Biochemist: The target is glycine reductase from Pseudomonadota, possibly just one domain: MEPVRYVERLNEKYQSLGFPPYQWTINEHAPLTPLEKPLGACRVSMLTTSGASCRGEPGFDPDARNDLRLDAVPSDWPADGFEINDNYYDHTDANADINCQFPIERLRELAADGVIGSVAPRLWSGFMGRIYKRQATLEKAAWLADELKEDGVDLLILVPACPLDHQTAGLVARTVEEAGIPTVCVSTGRDLSAQVKPPRTVFVNFPMGNAFGRPEDRAQQRRILTDALELAASGTTPGELVDLPYDWGEPVTVFFKETTREYQLKK

The starting design is a 74-residue minibinder: SDLTDDELEDRANWVENIKEDSPVKDKMSKEIWDLYYAMKKEKDLEKKKEIVKELFKKLNEFYKEEEEEEKKKQ

How does it sit?

Structural biologist: Its first and third helices lie mostly against target loops. Binder W14 and F56 cover target F19 and P20, with R11, N60 and Y63 along the same stretch. Binder E9 and D10 form salt bridges with target R65, while E20 and D21 pair with target K133 and R134. Every structure and outcome here, whether gain or loss, is computed rather than measured.

Biochemist: Is W14->S in the binder's first helix predicted to strengthen or weaken binding?

Structural biologist: To weaken it. The tryptophan rests on target F19 and P20, and the variant has no reliable pose. Serine is probably too small and polar to cover that surface.

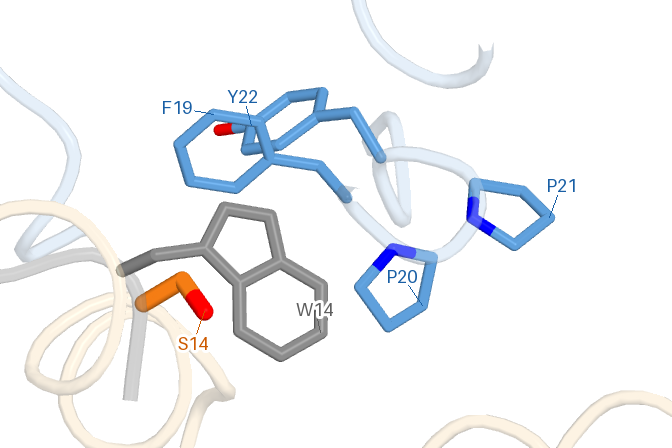
W14->S overlaid on the earlier pose near target F19 and P20, with the old side chain gray, the new one orange and target residues blue. Dashes in these pictures mark polar contacts in a single prediction; the text follows the consensus of the predictions, so the two can differ.

Biochemist: How do F56->I and N60->Q together affect the favourability of binding?

Structural biologist: It is predicted to go down. In the third helix, F56 covers target F19 and P20, and N60 hydrogen-bonds to the backbone of target G18. The variant's placement is uncertain. Losing the ring or lengthening the amide could each spoil the fit.

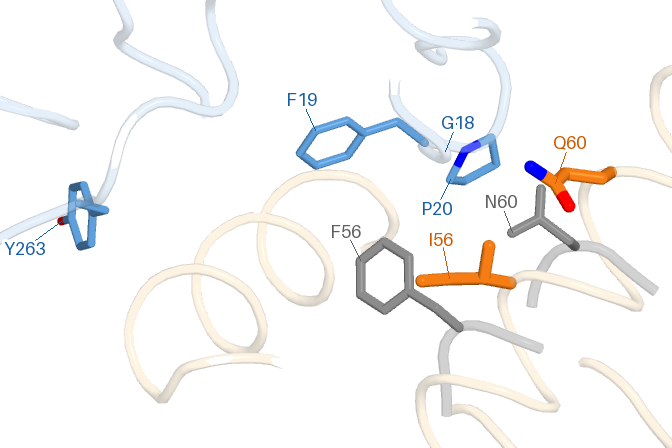
F56->I and N60->Q beside target G18, F19 and P20.

Biochemist: Is E9->W with L59->V an improvement over the starting design?

Structural biologist: No, a predicted step backward, with no clear docking. Tryptophan cannot replace E9's salt bridge to target R65, and valine shortens a third-helix residue that only grazes target P20. Either might matter.

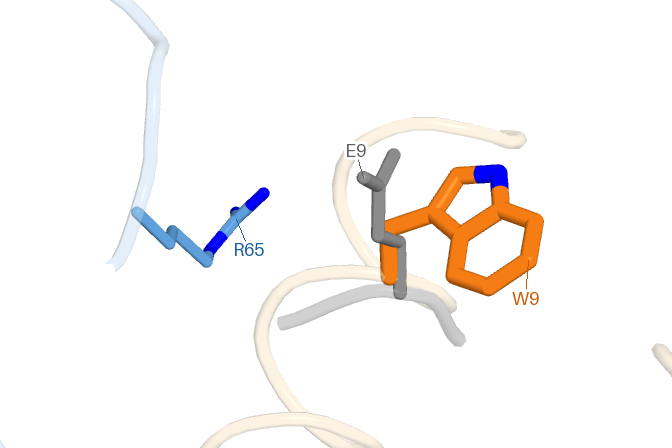
E9->W next to target R65.

Biochemist: Suppose S22->V and K58->L were present. Would this be a poorer binder?

Structural biologist: No, a better one by prediction, and it becomes the baseline. Neither loop position 22 nor third-helix position 58 holds a steady target contact, before or after, so the effect seems indirect. The pose shifts: binder D6 gains a backbone hydrogen bond to target R65, E9 packs against that arginine, and D10 adds a salt bridge to target R130. Meanwhile, binder N17 leaves target Y132, and D21 loses its bond to the R134 backbone.

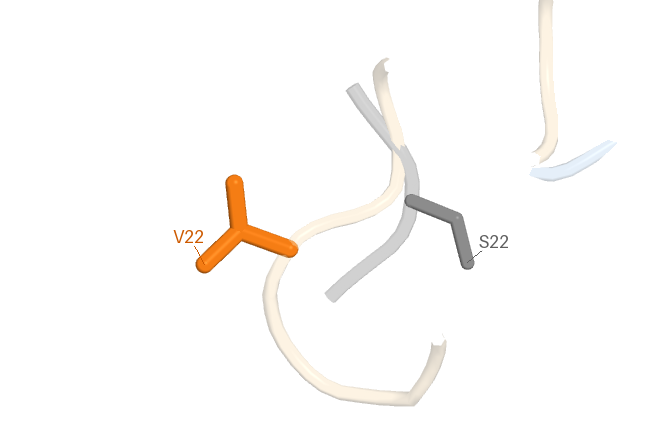
S22->V with the old binder overlaid on the new pose, and no target residue close enough to draw.

Biochemist: Does L59->K strengthen or weaken predicted binding?

Structural biologist: It weakens it greatly. In this baseline, L59 sits against target P20, and with lysine no convincing pose emerges. A charge is probably costly against the nonpolar proline ring.

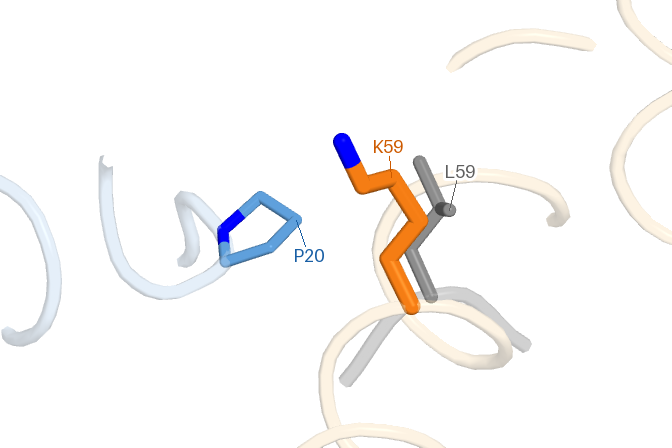
L59->K overlaid on the earlier pose beside target P20.

Biochemist: What happens to the favourability of binding with R11->Y and L59->Y?

Structural biologist: The computed favourability falls sharply, and the pose is unresolved. Binder R11 lies on target F19 and hydrogen-bonds to the L17 backbone. Tyrosine may not reproduce that bond, and a second tyrosine may crowd target P20, but the effects can't be separated.

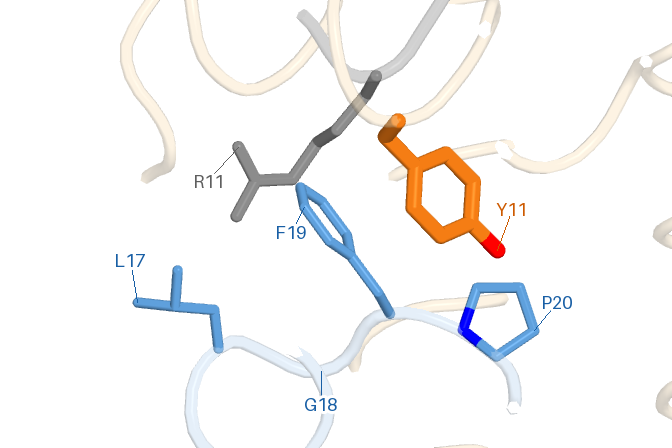
R11->Y near target L17, G18, F19 and P20.

Biochemist: Does E20->R with L59->K improve on the baseline?

Structural biologist: No, it's a large predicted setback, without a dependable pose. Binder E20, late in the first helix, touches target K133 and R134 and bonds to the backbone of R134 and Q135. Arginine could be repelled there, but L59->K is already very damaging alone.

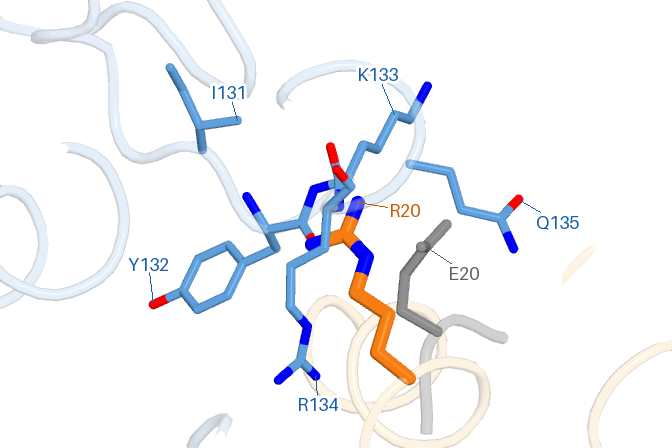
E20->R overlaid on the earlier pose near target K133, R134 and Q135.

Biochemist: With E16->V and F56->Y, would the binder be poorer?

Structural biologist: Yes, much poorer in the model, which cannot place it with confidence. Binder E16 in the first helix lies against target K133, where valine offers less reach and no charge. Tyrosine brings a hydroxyl toward the nonpolar F19 and P20 patch. Both are plausible causes.

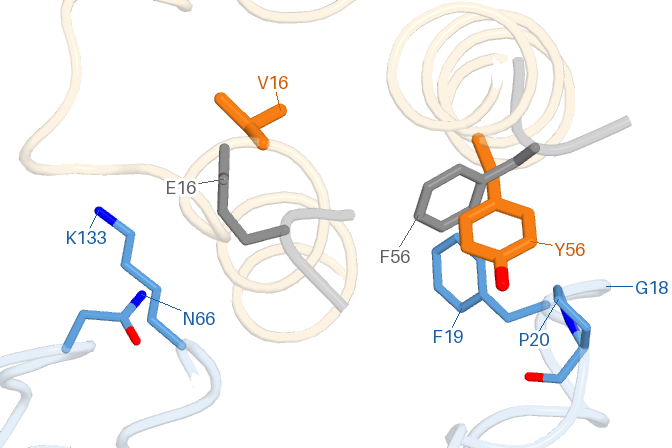
F56->Y and E16->V with target F19, P20 and K133.

Biochemist: Are R11->F and N13->H expected to strengthen or weaken binding?

Structural biologist: To weaken it. F11 covers target F19 and P20 but lacks arginine's bond to the L17 backbone. H13, on the same helix, keeps asparagine's contacts with target R65, N66 and Y132 but drops its bond to the R130 backbone. Elsewhere, binder E7, W14 and N17 gain packing, while W14 loses target P20 and E20 loses K133. The new packing apparently doesn't repay those losses.

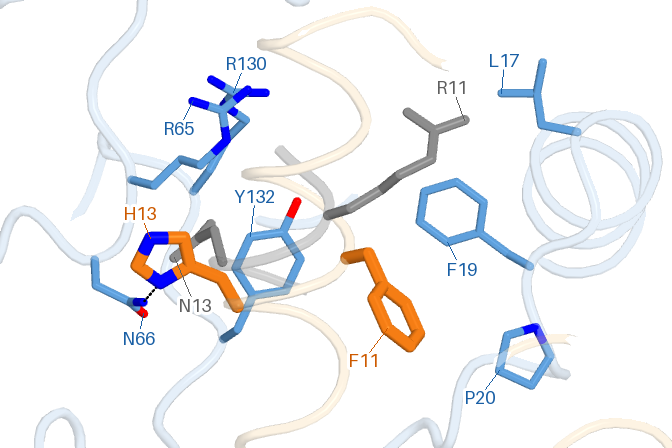
N13->H and R11->F among target L17, F19, P20, R65, N66, R130 and Y132.

Biochemist: How does the favourability of binding respond to D21->E with L59->A?

Structural biologist: It drops steeply in the prediction, leaving the binding mode unclear. Binder D21, in the loop after the first helix, rests on target Q23, and glutamate may be too long there. Alanine may equally be too short to reach target P20.

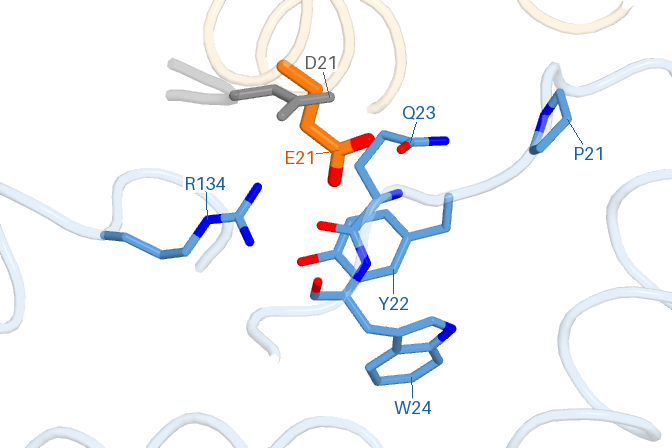
D21->E overlaid on the earlier pose near target Q23 and R134.

Biochemist: Is E20->N with Y63->F an improvement?

Structural biologist: Yes, a predicted improvement, and both mutations carry forward. N20 still touches target R134, though no longer K133, and bonds to the backbone of Y132 and R134 instead of R134 and Q135. An amide suits backbone because it both donates and accepts hydrogen bonds. F63 keeps the third helix on target P20, P21 and Q23 without the hydroxyl. Binder W14 also gains a bond to the P20 backbone and loses contact with target Y132. Neither mutation can take sole credit.

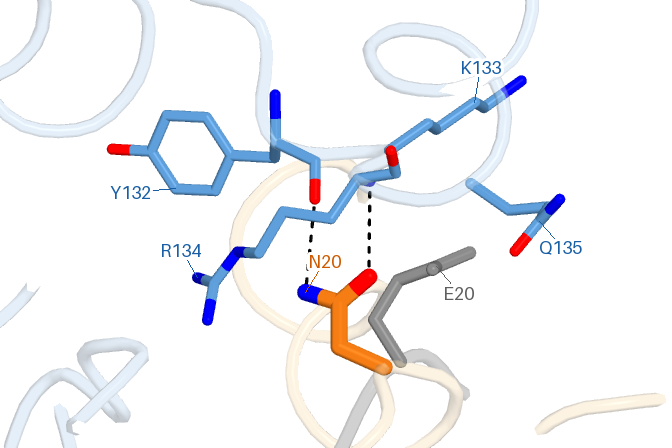
E20->N beside target Y132, K133, R134 and Q135.

Biochemist: Suppose we had E9->K. Would the binder be poorer?

Structural biologist: Yes, far poorer by prediction, with no trustworthy pose. Binder E9 lies against target R65, so reversing its charge likely turns attraction into repulsion.

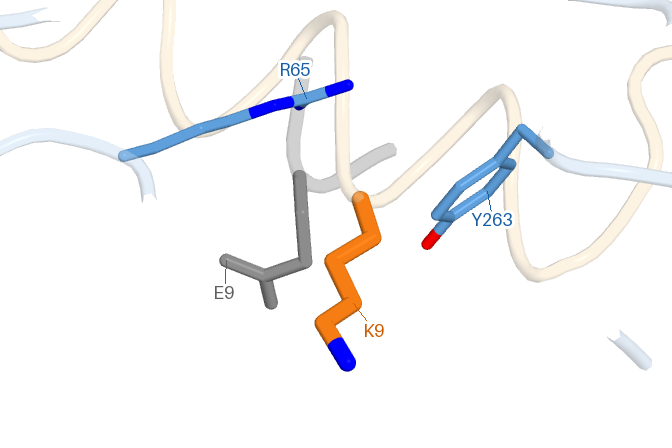
E9->K near target R65 and Y263.

Biochemist: Does E16->V alone strengthen or weaken modelled binding?

Structural biologist: It weakens it severely, and the docking becomes uncertain. The glutamate's contact is with target K133. Valine may miss the lysine, and its branched shape also suits helices poorly.

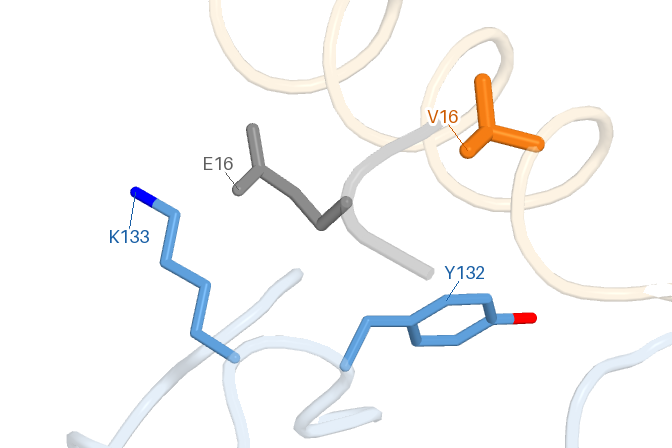
E16->V overlaid on the earlier pose beside target Y132 and K133.

Biochemist: How is the favourability of binding affected by D6->E and N20->E?

Structural biologist: It is predicted to go far down, with no settled pose. Binder D6, early in the first helix, forms a salt bridge with target R65, which extra length might disturb. Glutamate at 20 cannot donate hydrogen bonds as asparagine can to the target backbone. Yet earlier baselines carry E20, so I can't simply blame that reversal.

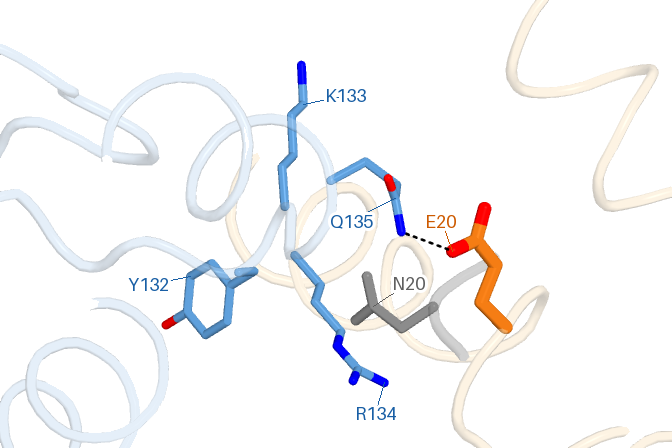
N20->E near target Y132, K133 and R134.

Biochemist: Is D21->N better than the baseline?

Structural biologist: Yes, it's a computed improvement and becomes the new baseline. Binder D21 has no steady target contact by this stage, whereas N21 touches target Q23 and hydrogen-bonds to it. Pairing two neutral amides probably explains the gain.

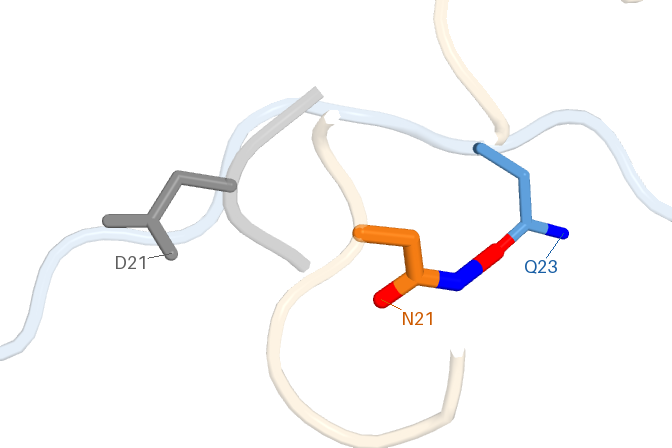
D21->N beside target Q23, with the old binder overlaid on the new pose.

Biochemist: Would E16->L make the binder poorer?

Structural biologist: Yes, much poorer in the prediction, and its position is unresolved. Binder E16 now lies against target Y132 and K133. Leucine is longer than valine and favours helices, so their shared result suggests that the glutamate's charge or polarity matters.

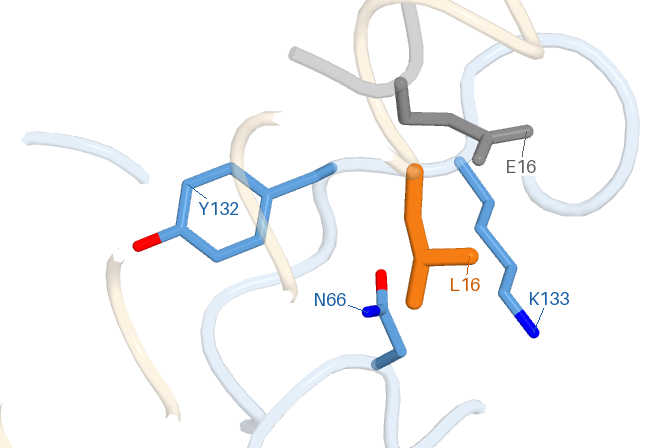
E16->L near target N66, Y132 and K133.

Biochemist: Are S1->R and I18->N predicted to strengthen or weaken binding?

Structural biologist: To weaken it greatly, without a reliable pose. Binder S1 only brushes target R261, and I18 only brushes target Q23, so the contacts explain little. Arginine might repel R261, or asparagine might unsettle the first helix's packing within the binder.

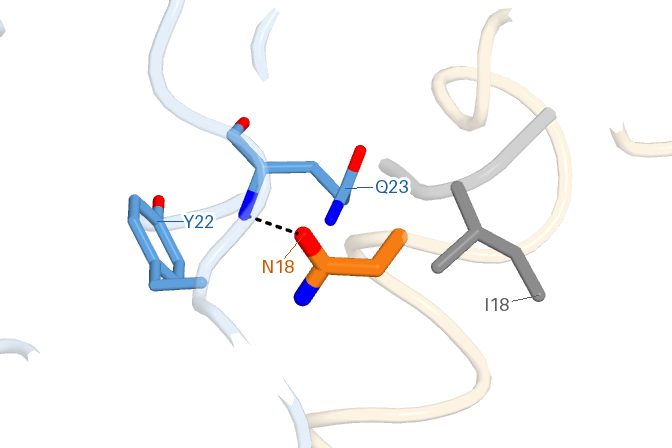
I18->N near target Y22 and Q23.

Biochemist: Which design is best overall?

Structural biologist: The one carrying E20->N, D21->N, S22->V, K58->L and Y63->F. It is predicted to bind far better than the start, with a confidently modelled interface.

Its sequence is: SDLTDDELEDRANWVENIKNNVPVKDKMSKEIWDLYYAMKKEKDLEKKKEIVKELFKLLNEFFKEEEEEEKKKQ

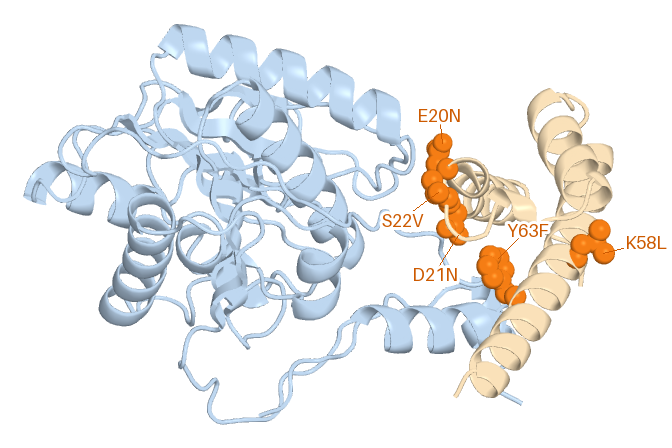
The final complex, with the target pale blue, the binder pale orange and side chains that differ from the start as orange spheres.

Biochemist: So what does this target want from a binder?

Structural biologist: The predictions favour nonpolar cover for the target loop from F19 to Q23: aromatic rings at binder positions 14, 56 and 63, and leucine at 59. Around that patch, they retain R11 against target F19, despite its nearness to positively charged R261, and N60 bonded to the G18 backbone.

They also favour acidic side chains facing the target's basic ones: binder D6, E9 and D10 at R65, D10 also at R130, E7 at R261, and E16 beside K133. Short amides suit the polar edges, with binder N13 at target N66, N20 at R134 and N21 at Q23. Binder V22 and L58 appear to help indirectly, though they are only seen together.

The clearest things to avoid, going by single mutations in the predictions, are serine in place of W14, a positive charge at 9 or 59, and an aliphatic side chain at 16.